# Shaping a minibinder against 6-carboxy-5,6,7,8-tetrahydropterin synthase

The target is 6-carboxy-5,6,7,8-tetrahydropterin synthase from a Planctomycetaceae bacterium, and the binder is a 66-residue minibinder. Nothing here was measured: all structures and effects on binding are computed predictions.

Target sequence: MAYLVSREIEFCYGHRLPDHGGKCRFLHGHNGRVEITIASEKLDPNGMVLDFGEIRSGIEKWIDEELDHHTLLFHGDPLVPLLKEAGQKVVVMETIPTAENIAQFIFQKGGEMGLRVVQVRVWETSRNSAVYSAEN

Starting binder: GLEDLSPEELAEAREMARRAVRTMDLHFAAMARARAEYGSGRPVTEDDEFLFTDPEDKAELERLLQ

Predicted complex (target, then binder):
């Protein structure tokens, strides 16, 4: 049995799927958001999983500083060096920057910061989302 | 890397980069305008068209994505 808490964080970003046969091969942006879910089997002395301020000062601050208003590109994408030369803020990913892989990227970062992240959901639009989860 | 591209592939990549810079400048400017007008929590639409309250910005973005 575990208690779960979640926080939604807005971030806008650019990306593309470099080998896509349609519109997604062109760089485009989303005003997305991410929901991060953290678990604990026990509550602290104040009855909390953790203080939400720890999320704000940790993973949320990192998202605001390193992902928000950035262009996310696959490391093999020829646009990487070209956009960097043009002064664009680029995040280089080891995977194609789909919503699925962005969710996993954020999940991994949360774990590196010591959070017991069990789920990350990324919305590209109000209706389309992808989830990376520790379950299964 | 870029060194593995033919001259034609490199020219295409440079043109895509030029369009990408304009596209992202427009997108981020539209988002900055929306956040200043409505604050955080503005609804996100599937087409991202809600991000643009200025029809000239929307039209230019659509041209760049063609």
């Amino acid at each position: 049995m575990a208690y779960l808490v979640s926080r939604e964080i807005e971030f806008c970003y650019g990306h593309r799927l470099p080998d896509h046969g349609g519109k997604c091969r062109f760089l485009h942006g989303h005003n997305g958001r991410v929901e991060i879910t953290i678990a604990s089997e026990k509550l602290d002395p104040n009855g909390m999983v953790l203080d939400f301020g720890e999320i704000r000062s940790g993973i949320e601050k990192w998202i605001d500083e390193e992902l928000d208003h950035h262009t996310l590109l696959f490391h093999g994408d020829p646009l990487v060096p070209l956009l960097k030369e043009a002064g664009q803020k680029v995040v280089v990913m080891e995977t194609i920057p789909t919503a699925e892989n962005i969710a996993q990227f954020i999940f991994q970062k949360g774990g590196e910061m010591g959070l017991r992240v069990v789920q990350v959901r990324v919305w590209e639009t109000s209706r389309n989302s992808a989830v990376y989860s520790a379950e299964n | 890397g870029l060194e593995d591209l033919s001259p034609e592939e490199l020219a295409e990549a440079r043109e895509m980069a030029r369009r990408a810079v304009r596209t992202m400048d427009l997108h981020f400017a539209a988002m900055a305008r929306a956040r200043a007008e409505y604050g955080s929590g503005r609804p996100v639409t599937e087409d991202d068209e809600f991000l643009f309250t200025d029809p000239e910005d929307k039209a230019e973005l659509e041209r760049l994505l063609q």

The target's site combines a helical hydrophobic patch around Leu82, a loop carrying Phe26 and Leu27, and strands bearing Cys12 and His28 to Asn31, with Asp68 and His69 nearby. The binder lays its first helix across this surface. Each step alters the incumbent, the best design so far; substitutions always refer to the binder.

## Step 1: R35H and D48Y

Binder Arg35, in helix 1, forms a salt bridge with target Asp68, while Asp48, in helix 2, grazes target Gly29, His30, Asn31 and Glu124. The pair is predicted to be tolerated, and the starting design stays. His35 makes no lasting contact, but Tyr48 rests against target Asn31 and hydrogen-bonds to it. A gain may offset a loss, or neither may matter much.

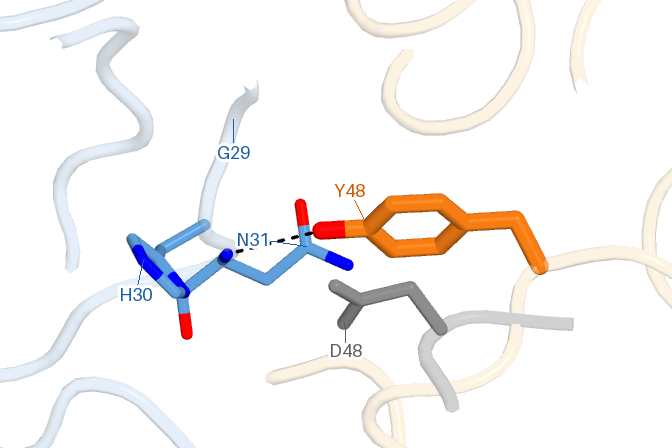
D48Y beside target Gly29, His30 and Asn31, with the old binder overlaid on the new pose; the old side chain is gray, the new one orange and target residues blue. Each close-up shows one of several predicted models, with close polar atoms joined by dashes; a bond that most other predictions lack is treated as absent in the text.

## Step 2: R42K

Arg42, in a binder loop, brushes target Glu10 and Asn31. Lysine is predicted to be neutral and is not adopted. It still brushes Asn31, and binder Met24 gains contact with target His28. Keeping the positive charge at a peripheral position probably changes little.

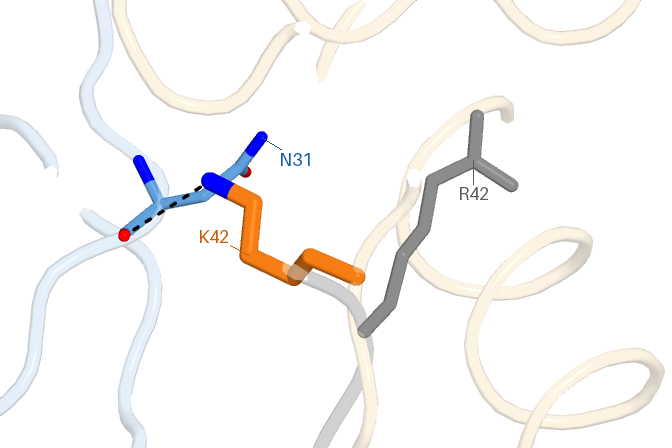
R42K with target Asn31.

## Step 3: R35Y

Binder Arg35, the partner of target Asp68, now becomes tyrosine. This is predicted to be severely damaging and is discarded. The binder can no longer be placed reliably. Since the histidine variant manages without the salt bridge, tyrosine's larger rigid ring is a likelier cause than the lost charge.

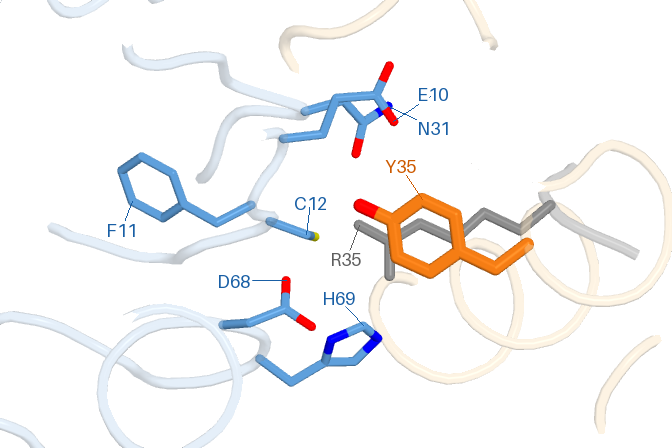
R35Y among target residues including Cys12, Asp68 and His69.

## Step 4: T45A

The binder's loop residue Thr45 lightly touches target Thr125 and Ser126. Alanine is predicted to be tolerated, leaving the incumbent in place. Ala45 keeps a faint contact with Ser126, suggesting that threonine's hydroxyl and methyl groups contribute little here.

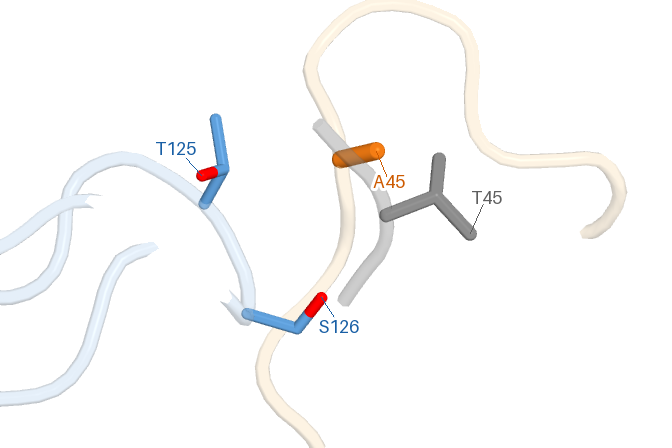
T45A near target Thr125 and Ser126.

## Step 5: F28Y

Phe28, in binder helix 1, sits against target Cys12, Tyr13, His69 and His70. Adding a hydroxyl is predicted to be advantageous, and F28Y enters the incumbent. Tyr28 retains the contacts with Cys12 and His69. Binder Arg14 gains a salt bridge to target Glu85, while Arg35 loses its bridge to target Asp68. A polar-tipped ring may suit these partly polar surroundings, though the contacts do not clearly explain the gain.

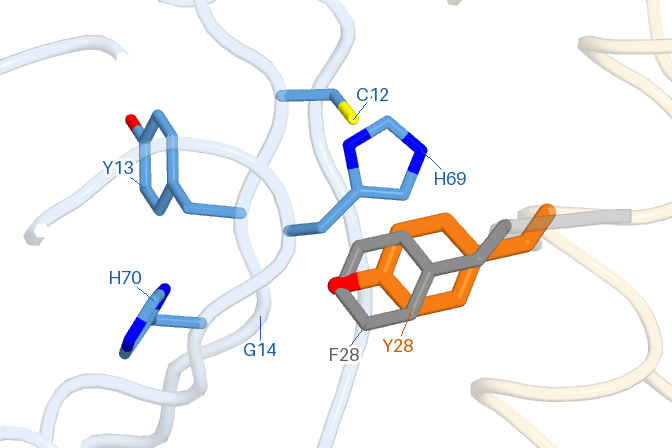
F28Y with target Cys12, Tyr13, Gly14, His69 and His70.

## Step 6: L64R and Q66E

Binder Leu64, in helix 3, and the terminal Gln66 both skim target Phe26. Together the substitutions are predicted to be strongly damaging, so neither is kept. Neither new residue holds a contact, and helix 1 trades interactions: among other changes, Arg35 regains target Asp68, while Ala20 loses target Leu83 and Met24 loses target Gly29. The new charges may disturb how the binder sits.

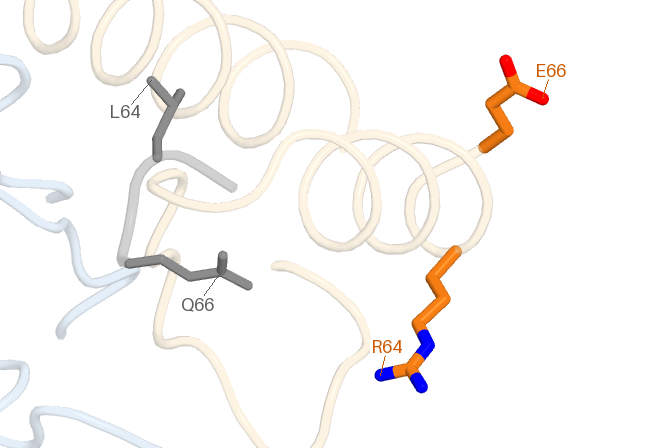
L64R and Q66E, with the old binder overlaid on the new pose and no target residue near enough to draw.

## Step 7: V21T

Val21, in binder helix 1, leans on target Gln88. Threonine has nearly the same shape, yet is predicted to be very damaging and is rejected. Thr21 contacts target Ala86 and Gln88, but the binder shifts. Despite gains elsewhere, Ala20 leaves target Leu83 and binder His27 loses its hydrogen bond to target Asn31. The position seems to prefer a nonpolar side chain.

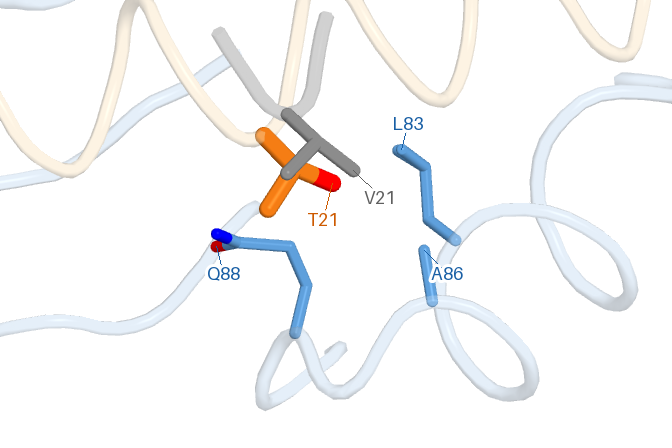
V21T beside target Leu83, Ala86 and Gln88.

## Step 8: L5A and D47E

Leu5, in the binder's opening loop, grazes target Pro78; Asp47, in helix 2, has no persistent target partner. The combination is predicted to be severely damaging, and the incumbent stands. No dependable binding arrangement emerges. Such sparse contacts do not explain this, although Leu5 might support the binder's own fold.

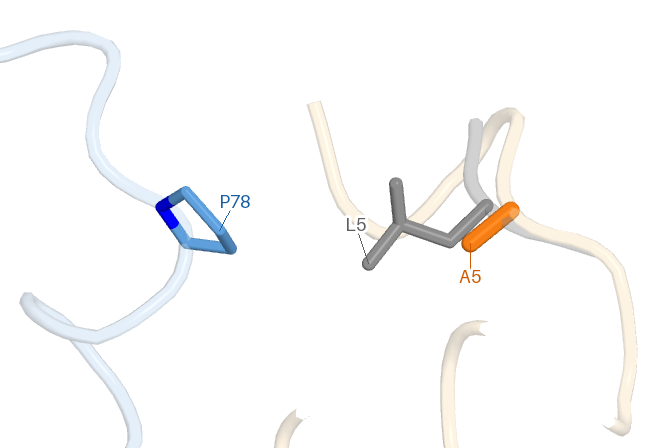
L5A near target Pro78.

## Step 9: M24L and L64A

Met24, in binder helix 1, nestles against target Gly14, Leu27 and Gly29, while binder Leu64 skims target Phe26. The pair is predicted to be highly damaging and is dropped. The binder's placement becomes uncertain. Flexible, unbranched methionine may fit against the glycines better than leucine can, but L64A could equally be responsible.

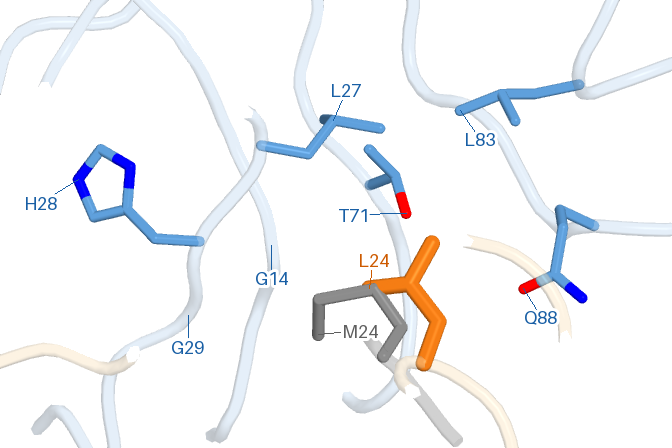
M24L among target residues including Gly14, Leu27 and Gly29.

## Step 10: E49V

Glu49, in binder helix 2, makes no lasting contact with the target. Valine is predicted to be advantageous and joins F28Y in the incumbent. Val49 only brushes target Asn31, but the backbones of binder Val44 and Thr45 now hydrogen-bond to that residue, and binder Leu65 meets target His28. The benefit is probably indirect, with valine helping the preceding loop settle against the target's strand.

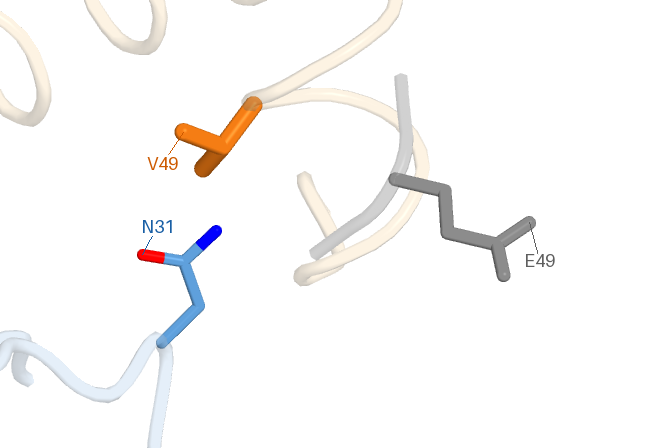
E49V and target Asn31, with the old binder overlaid on the new pose.

## Step 11: A20K and Q66R

Ala20, in binder helix 1, lies against target Leu27 and Leu83; binder Gln66 lightly touches target Lys23 and Phe26. These substitutions are predicted to be severely damaging and are not retained. No reliable complex results. A long, charged lysine plausibly fits poorly between two leucines, though its effect cannot be separated from that of Q66R.

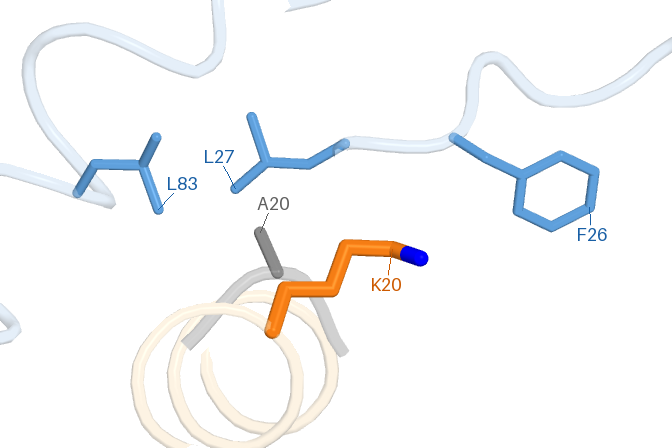
A20K with target Phe26, Leu27 and Leu83.

## Step 12: H27Q and V49I

Binder His27, in helix 1, contacts target Gly29 and hydrogen-bonds to target Asn31, which binder Val49 also brushes. The pair is predicted to be damaging, so the incumbent remains. Gln27 bonds to the Gly29 backbone instead, Ile49 has no stable contact, and binder Thr45 loses its bond to Asn31. A looser hold on Asn31 may outweigh new bonds from binder Tyr28 to the backbones of target Gly14 and His70.

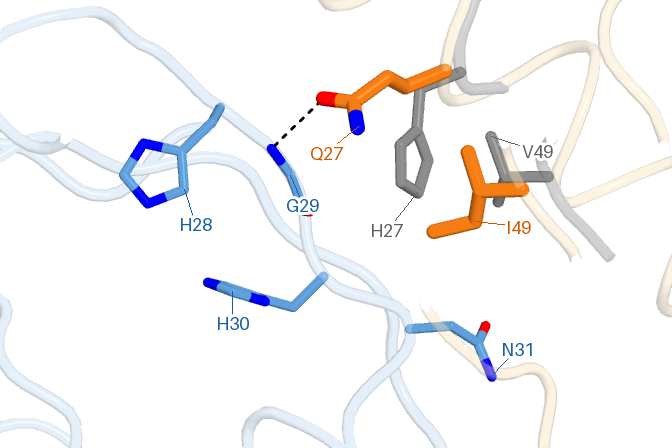
H27Q and V49I along target His28, Gly29, His30 and Asn31.

## Step 13: L2S and E12L

The binder's loop residue Leu2 covers target Pro78, Pro81 and Leu82, and Glu12, in helix 1, forms a salt bridge with target Arg25. Replacing both is predicted to be strongly damaging, and the variant is set aside. Neither new residue engages the target; binder Met16 also loses Arg25, and Val44 its bond to target Asn31. Lost hydrophobic burial, lost charge pairing or both could account for this.

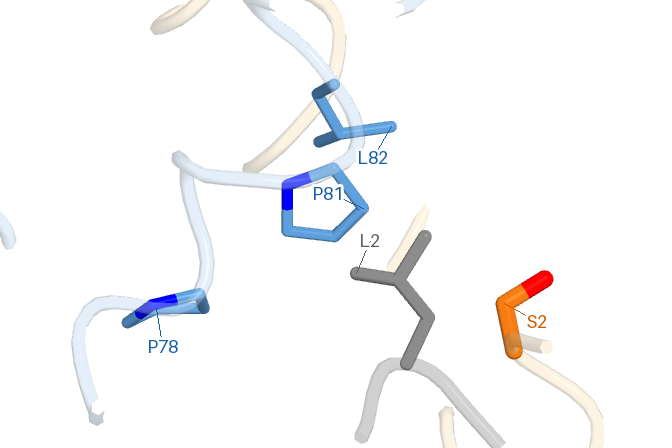
L2S beside target Pro78, Pro81 and Leu82.

## Step 14: R19A and V44I

Arg19, in binder helix 1, rests on target Phe26, while the loop residue Val44 bonds through its backbone to target Asn31. Predicted to be tolerated, the pair does not displace the incumbent. Ala19 gives up the Phe26 contact, which appears dispensable. Ile44 preserves the hydrogen bond, as is reasonable for an interaction made by the main chain.

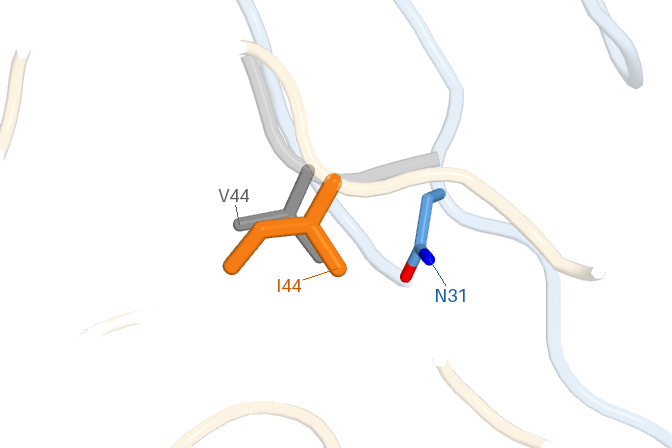
V44I with target Asn31.

## Step 15: L5I and A13D

Binder Leu5 grazes target Pro78, and Ala13, in helix 1, just reaches target Pro78, Leu79 and Leu82. The change is predicted to be highly damaging and is discarded. The binder has no trustworthy placement. Aspartate beside a hydrophobic patch would be costly to strip of water, but both variants that alter Leu5 fare badly, so L5I remains a suspect.

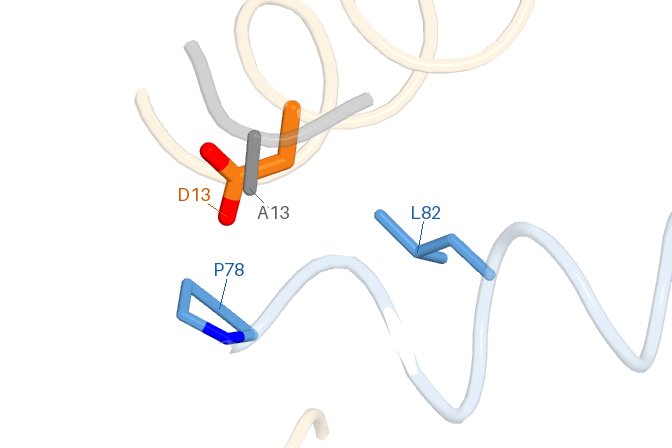
A13D near target Pro78 and Leu82.

## Step 16: A20G and L65Y

Binder Ala20 contacts target Leu27 and Leu83, while Leu65, in helix 3, lies against target His28. The pair is predicted to be advantageous, and both substitutions are kept. Gly20 only skims Leu27; Tyr65 retains His28 and adds a hydrogen bond to the backbone of target Gly29.

Binder Met16 and Met24 gain target Leu79 and His28 respectively, and binder Asp25 bonds to target Gln88, although Val44 loses its bond to target Asn31. Glycine may let helix 1 settle while tyrosine anchors helix 3, but neither can be credited alone.

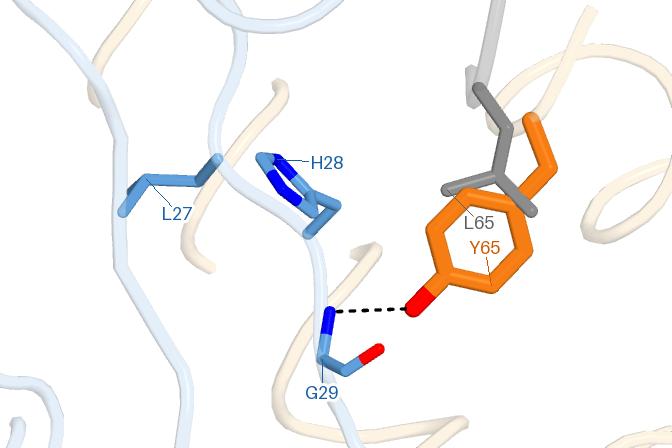
L65Y beside target Leu27, His28 and Gly29.

## What this target wants from a binder

The best design carries A20G, F28Y, E49V and L65Y, and is predicted to be far better than the start.

Final binder: GLEDLSPEELAEAREMARRGVRTMDLHYAAMARARAEYGSGRPVTEDDVFLFTDPEDKAELERLYQ

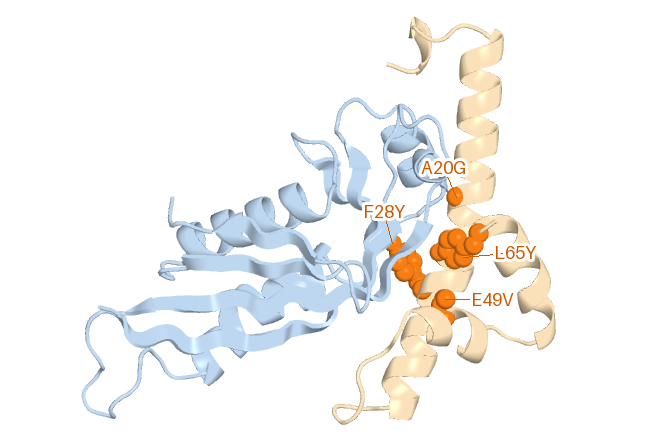
The whole final complex, with the target pale blue, the binder pale orange and side chains that differ from the start as orange spheres.

The predictions favor an interface carried by a largely nonpolar face of helix 1. Binder Met16, Ala17 and Val21, helped by Leu2, cover the target's hydrophobic patch, while Met24 and Met31 lie against its strands. Binder position 20 appears to need a small residue, and Glu12 and Arg35 supply complementary charges.

They also favor hydrogen bonds to the target's strands. In the final model, binder Tyr28 bonds to target Gly14, His70 and Thr71, Tyr65 to target Gly29, and His27 and the Thr45 backbone to target Asn31. Valine at binder position 49 seems to help indirectly, while positions 19, 42, 44 and 45 accept the substitutions tried.

The clearest things to avoid, by prediction, are threonine at 21 and tyrosine at 35. Paired substitutions add less certain warnings against charge at 13, 20, 64 or 66, and against replacing binder Leu2, Leu5, Glu12, Met24 or His27.